# Tuning a nanobody against MsrB

The target, bacterial peptide methionine sulfoxide reductase MsrB: MEKVIKSEQEWQEQLSPLAYQVTRKAATERAFTGEFWDHHATGIYHCVCCGTALFASDAKFDSGCGWPSYFRALNPANVRERADYTHGMTRTEILCNICDAHLGHVFPDGPPPTGLRYCINSAAMTFTPI

The starting nanobody: QVQLQESGGGLVQAGGSLRLSCTTSGRTSSVSTISWFRQAPGEEREFVGAINVRVGSTDYADSVKGRFTISRDNAKNTFYLQMNSLKTEDTAVYYCAALELGPKGSNKGIFYWGQGTQVTVSS

Backbone model:
């Protein structure tokens, strides 16, 4: 699979400071401050770095966690998982599989049908309404 | 800034095939994603599939996966939706759309729509 590869300077020139820190440096936006935690419009959420479609609104749910939450990815091949031991926790990091942007984490405490909660930074995504 | 024109719609029997075209023009170098949507009478517009313009990776809705294929002709800035094994439920107006990623400091992409092309699948 071909990947989108850019230098850190190219990413910094393309992205807002927050989007750069989140997607390229794995920072987390503050709970309840992002654009999409309380967003309910019908549409598609894309990687802010490369434009790859990541999640659809039909999988979005209100988790109360302060970040946009999804019970499944649009296409499992567009995301990848990585163990994350930071902050004294064991979590599963979610990255865009096309450009390696940090997106957030996935947890096994979500609703049916998957039981999963993808907890994703708004700053890592751009939205296209349909 | 980006213009899209769909073509290739028409009447086809169930089980048949049809190829839609989406021709892009204008300032297309900034387009990251081409998507297909459809809208049946009295229904909301639904996602059909998408292609990442830079790397060619594709995504499909479950209802069309395995039957529809998105591809690109780089020489003509044209994207295709190949629709096989068509069903009467596939009857809809089909739209292509282009995502331009937002400028620095913005998570708001710009989404451009075509005018749509009618596909009718008869039994």
């Amino acid at each position: 699979m071909e990947k989108v590869i850019k230098s850190e300077q190219e990413w910094q020139e393309q992205l807002s400071p927050l989007a750069y820190q989140v997607t390229r440096k794995a920072a987390t936006e503050r709970a309840f401050t992002g654009e999409f935690w309380d967003h309910h419009a019908t549409g598609i959420y894309h990687c802010v770095c490369c434009g790859t479609a990541l999640f659809a609104s039909d999988a979005k749910f209100d988790s109360g966690c302060g970040w946009p939450s999804y019970f499944r990815a649009l296409n499992p091949a567009n995301v990848r998982e990585r163990a994350d031991y930071t902050h004294g926790m064991t979590r599963t990091e979610i990255l865009c599989n096309i450009c390696d942007a940090h997106l957030g984490h996935v947890f096994p405490d979500g609703p049916p049908p998957t039981g999963l909660r993808y907890c994703i930074n708004s700053a890592a995504m751009t939205f296209t309404p349909i | 800034q980006v213009q899209l024109q769909e073509s290739g719609g028409g009447l086809v029997q169930a089980g048949g095939s049809l190829r839609l075209s989406c021709t892009t023009s204008g300032r297309t170098s900034s387009v990251s994603t081409i998507s297909w949507f459809r809208q049946a009478p009295g229904e909301e517009r639904e996602f059909v599939g998408a292609i990442n313009v830079r790397v060619g990776s594709t995504d499909y809705a479950d209802s069309v996966k395995g039957r529809f294929t998105i591809s690109r002709d780089n020489a003509k800035n044209t994207f295709y939706l190949q629709m096989n094994s068509l069903k009467t439920e596939d009857t809809a107006v089909y739209y292509c759309a282009a995502l331009e990623l937002g400028p620095k400091g913005s998570n708001k992409g710009i989404f451009y729509w075509g005018q749509g092309t009618q596909v009718t699948v008869s039994s």

The nanobody's CDR3 loop lies across the target's Gln14, Glu35 and the strand bearing Thr126. CDR2 meets the target's N-terminus and the loops around Thr52 and Asn75, while framework phenylalanines cover the target's Ile44, Leu74 and Ile130. Numbering runs sequentially along each chain and follows no antibody scheme.

None of these nanobodies has been made or assayed, so all structures and outcomes are predictions. Each trial alters the baseline, meaning the best design so far.

## 1. K108R

The binder's Lys108, in CDR3, forms a salt bridge with the target's Glu35. What happens with arginine there?

Result: Predicted affinity is higher, and K108R enters the baseline. Arginine keeps the salt bridge and adds a hydrogen bond to the target's His39. Its broad guanidinium group probably helps by serving two partners at once.

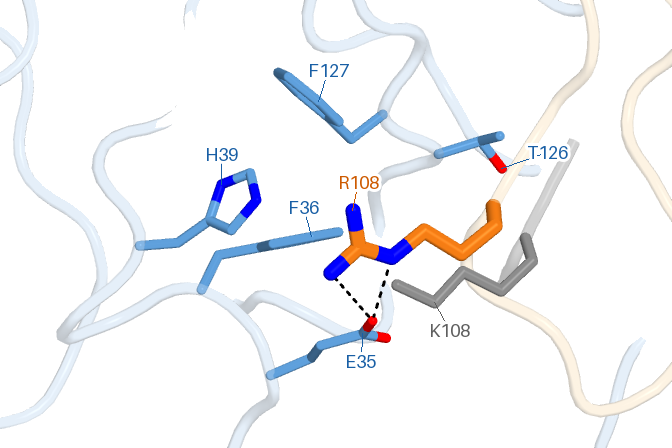
K108R near the target's Glu35 and His39, with the old side chain gray, the new one orange and target residues blue. Each close-up shows one of several predicted models, with close polar atoms joined by dashes; the description keeps to bonds found in a majority of the models.

## 2. R108N

The binder's Arg108 now engages both Glu35 and His39 on the target. How does the shorter, neutral asparagine compare?

Result: The variant comes out far behind in the prediction, and Arg108 stays. No reliable bound arrangement emerges, so there are no new contacts to read. Asparagine cannot form the salt bridge and may lack the reach to replace it.

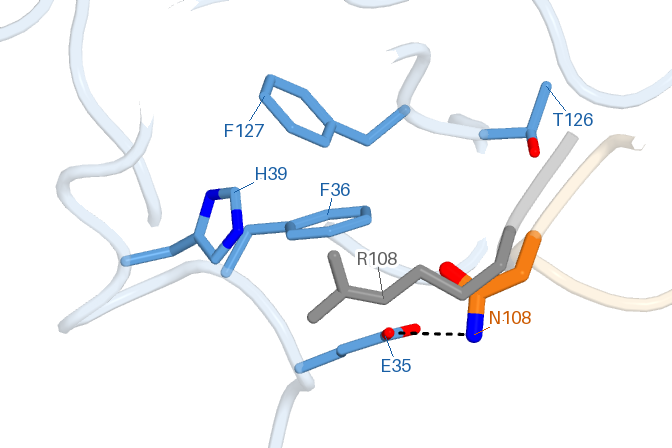
R108N beside the target's Glu35, Phe36 and His39.

## 3. S106G

Ser106 in CDR3 only grazes the target's Thr126. What does removing its side chain do?

Result: The change is predicted to weaken binding and is dropped. Glycine brushes the target's Gln14 and Val48, while the binder's Leu99 and Leu101 lose contact with the target's Gly51. Added flexibility may unsettle the loop.

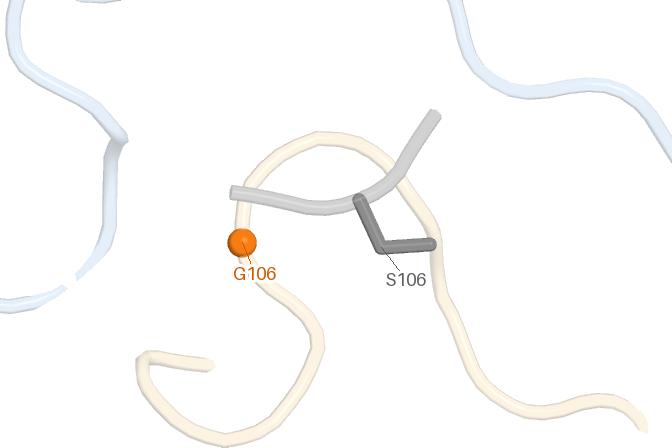
S106G, with no target residue near enough to be drawn.

## 4. D59T

Asp59 in CDR2 rests against the target's Asn75 and Asn78, hydrogen bonding to the latter. How does threonine fare?

Result: This design is expected to be a stronger binder, so D59T is carried forward. Threonine keeps the bond to Asn78 and lies against the target's Leu74 and Asn75, while the backbone of the binder's Thr58 gains a bond to Asn75. A small, neutral side chain with both a hydroxyl and a methyl group seems suited to this partly hydrophobic patch.

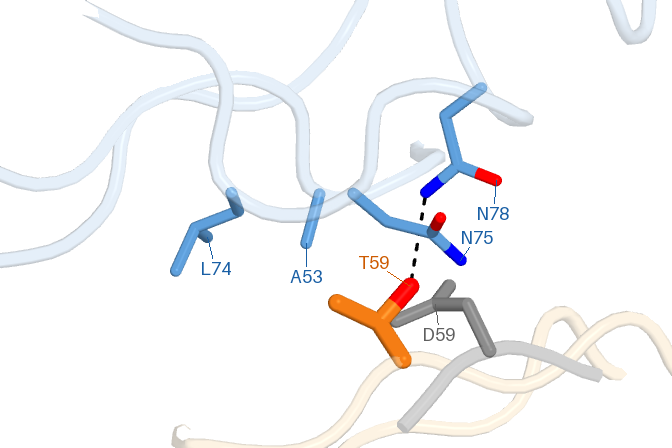
D59T among the target's Leu74, Asn75 and Asn78.

## 5. L101M

Leu101 in CDR3 sits against the target's Cys50. What follows from a longer, more flexible methionine?

Result: Predicted affinity is about the same, and leucine remains. Methionine touches the target's Val48, Gly51 and Thr126 instead, apparently trading one set of contacts for another of similar worth.

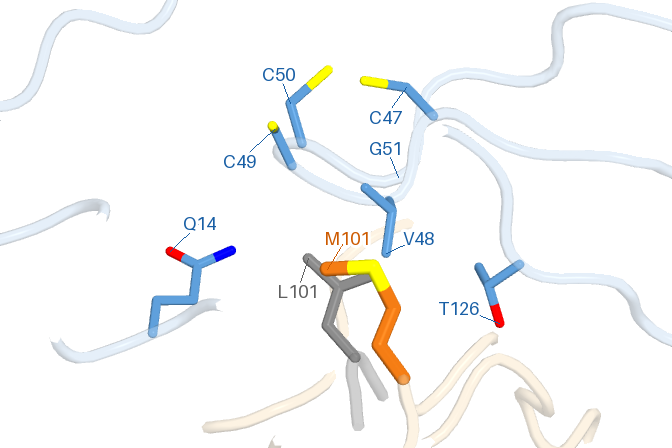
L101M with the target's Val48, Cys50, Gly51 and Thr126.

## 6. S106T

In the current baseline, the binder's Ser106 has no lasting contact with the target. What is the effect of threonine's extra methyl group?

Result: The two designs come out level in the prediction, so serine stays. Threonine makes no steady contact either, which probably leaves the methyl little to do.

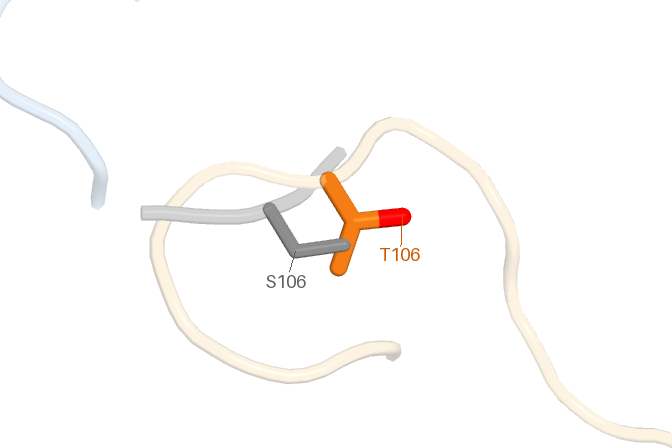
S106T, with no target residue within drawing distance.

## 7. G109R

Gly109 in CDR3 hydrogen bonds through its backbone to the target's Thr126. How does the interface respond to arginine here?

Result: Predicted affinity is much lower, and glycine is retained. Arginine presses on the target's Thr126 and Phe127, but binder residues 107 and 109 both lose their backbone bonds to Thr126. The salt bridge from the binder's Arg108 to Glu35 also disappears. The added bulk likely keeps the loop from lying close against the strand.

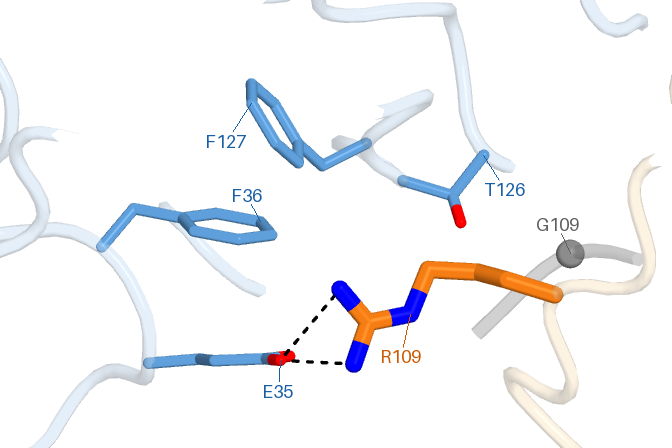
G109R near the target's Glu35, Thr126 and Phe127.

## 8. G105A

Gly105 in CDR3 makes only glancing contact with the target's Leu15 and Ser16. What does alanine do in its place?

Result: G105A is predicted to strengthen binding and joins the baseline. Alanine's backbone forms a hydrogen bond with the backbone of the target's Gln14. The methyl group may act indirectly, steering the loop toward a shape that allows this bond.

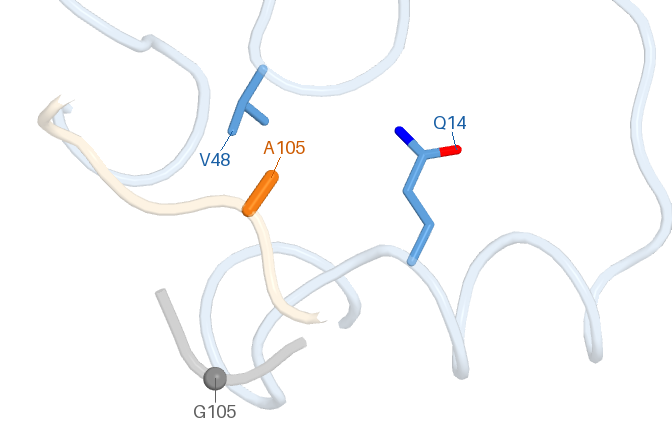
G105A by the target's Gln14 and Val48, with the old binder laid onto the new pose.

## 9. T59D

The binder's Thr59 contacts the target's Leu74 and Asn75 and bonds to Asn78. With Ala105 in place, what happens if aspartate returns?

Result: The reversal comes out behind in the prediction, so Thr59 stays. Aspartate keeps those contacts and adds the target's Ala53, yet Asn107 and Gly109 in CDR3 lose their backbone bonds to the target's Thr126. The local contacts do not explain the outcome, though partly burying a charge may be costly.

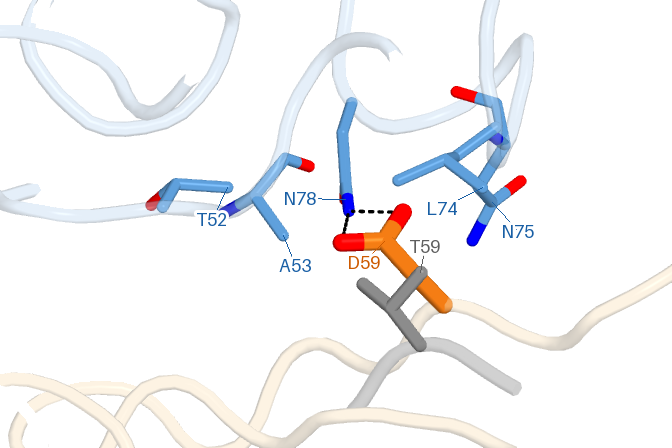
T59D with the target's Ala53, Leu74, Asn75 and Asn78.

## 10. R108Y

The binder's Arg108 pairs with the target's Glu35 and bonds to His39. How does an uncharged, aromatic tyrosine compare?

Result: Binding is expected to be about as strong, and the baseline keeps arginine. Tyrosine hydrogen bonds to Glu35 and settles against the target's Phe36 and Phe127. Positive charge thus appears dispensable if a long side chain engages both Glu35 and its surroundings.

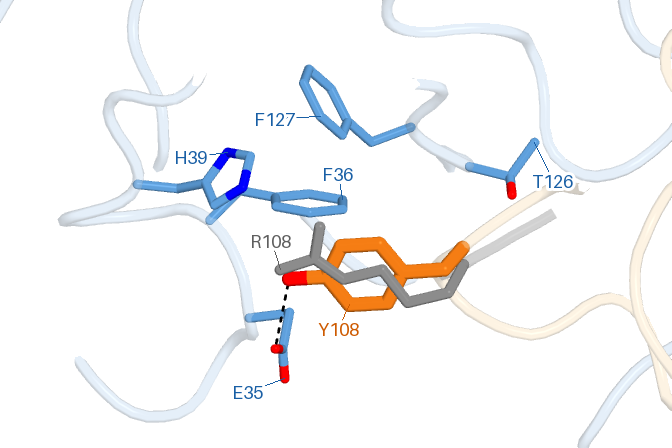
R108Y among the target's Glu35, Phe36, His39 and Phe127.

## 11. T59W

The binder's Thr59 lies against the target's Leu74 and Asn75, with a hydrogen bond to Asn78. What about tryptophan at this position?

Result: This is expected to be a far weaker binder, and it is set aside. Tryptophan spreads over the target's Thr52, Ala53, Asn75 and Asn78, but the Leu74 contact and the Asn78 bond vanish, as does the bond from the binder's Thr58 to Asn75. The ring is probably too large to let CDR2 seat closely.

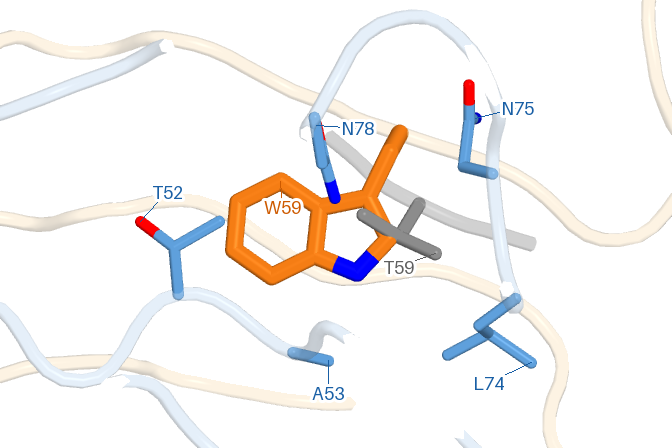
T59W beside the target's Thr52, Ala53, Asn75 and Asn78.

## 12. A105S

The binder's Ala105 shares a backbone hydrogen bond with the target's Gln14. What comes of adding a hydroxyl?

Result: Predicted affinity holds steady, and alanine stays. Serine keeps that bond and adds one between its backbone and that of the target's Ser16. Either small side chain may restrain the loop enough, and an extra bond need not bring a net gain.

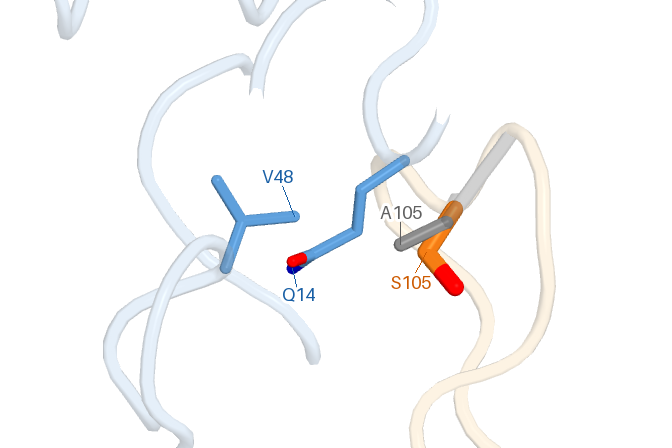
A105S near the target's Gln14 and Val48.

## 13. N52D

Asn52 in CDR2 hydrogen bonds to the target's Thr52 and to the backbone of its Cys50. How does the similarly shaped aspartate fare?

Result: The change is predicted to weaken binding greatly, and asparagine is kept. The variant has no dependable modelled position on the target. A plausible cause is that asparagine's amide can donate a hydrogen bond to a backbone carbonyl, whereas charged aspartate cannot.

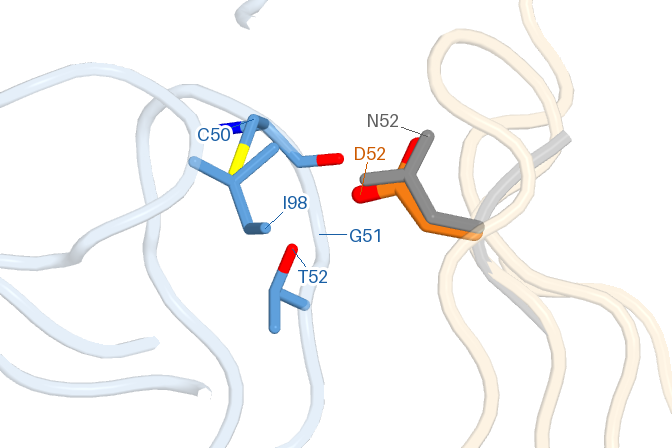
N52D by the target's Cys50, Gly51 and Thr52, with the variant laid onto the earlier design's pose.

## 14. P103T

Pro103 in CDR3 skims the target's Glu13 and Gln14. What happens when threonine replaces its rigid ring?

Result: Neither design comes out ahead in the prediction, so proline remains. Threonine lightly touches the target's Gln14, Leu15 and Ser16. The binder's Asn107 gains a bond to Ser16 while its Ala105 loses the bond to Gln14, and such shifts may cancel.

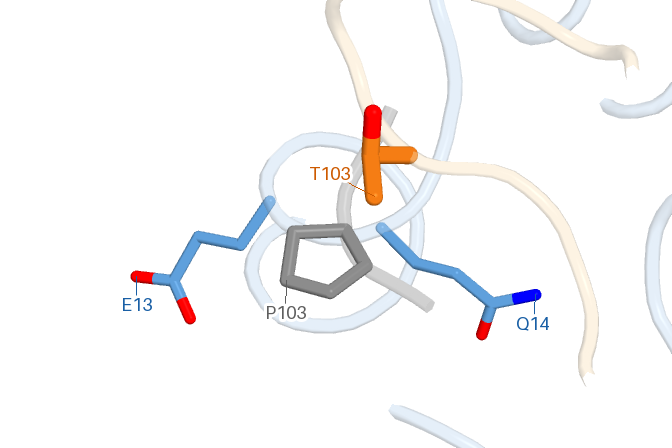
P103T next to the target's Glu13 and Gln14.

## 15. P103E

The binder's Pro103 still has only faint contact with the target's Glu13 and Gln14. What does a negatively charged glutamate do here?

Result: Predicted affinity is essentially unchanged, and the baseline stands. Glutamate touches the same residues just as lightly, so its charge probably stays exposed to water.

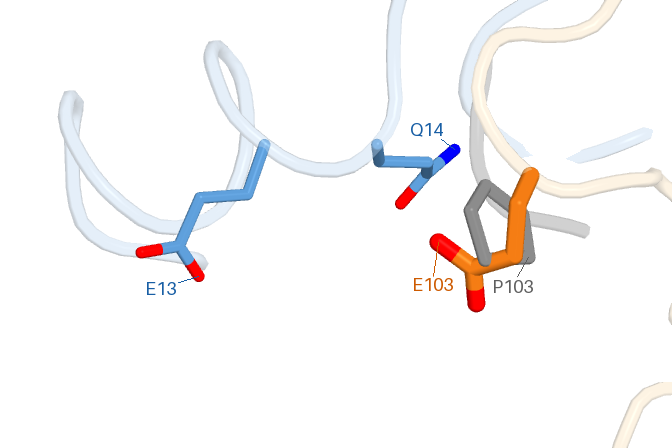
P103E alongside the target's Glu13 and Gln14.

## The final design

The best design carries D59T/G105A/K108R. It comes out far ahead of the starting nanobody in the prediction, and its interface is modelled with confidence.

Its sequence: QVQLQESGGGLVQAGGSLRLSCTTSGRTSSVSTISWFRQAPGEEREFVGAINVRVGSTTYADSVKGRFTISRDNAKNTFYLQMNSLKTEDTAVYYCAALELGPKASNRGIFYWGQGTQVTVSS

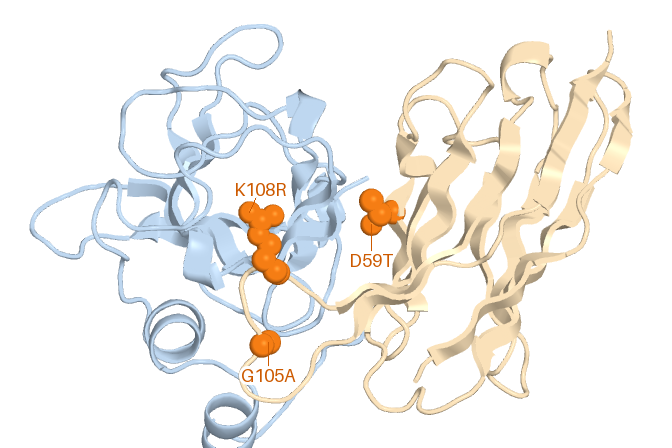
The whole final complex, with the target pale blue, the binder pale orange and the side chains of D59T/G105A/K108R as orange spheres.

## What MsrB wants from a binder

The predictions favor a CDR3 that lies close along the target's Thr126 strand, with backbone bonds from the binder's Ser106, Asn107 and Gly109. At binder position 108 they favor a long side chain, arginine or tyrosine, that reaches the target's Glu35 and a neighboring residue. Small side chains do better than glycine nearby: alanine or serine at 105, and serine or threonine at 106. Positions 101 and 103 tolerate the alternatives tried.

In CDR2, the predictions favor asparagine's amide at 52 and a compact, neutral threonine at 59. The binder's Phe37, Phe47, Val55, Leu99 and Phe111 supply nonpolar contacts, though no trial tests their importance.

The changes to avoid, by these predictions, are aspartate at binder position 52 or 59, tryptophan at 59, glycine at 105 or 106, a short asparagine at 108, and a bulky arginine at 109.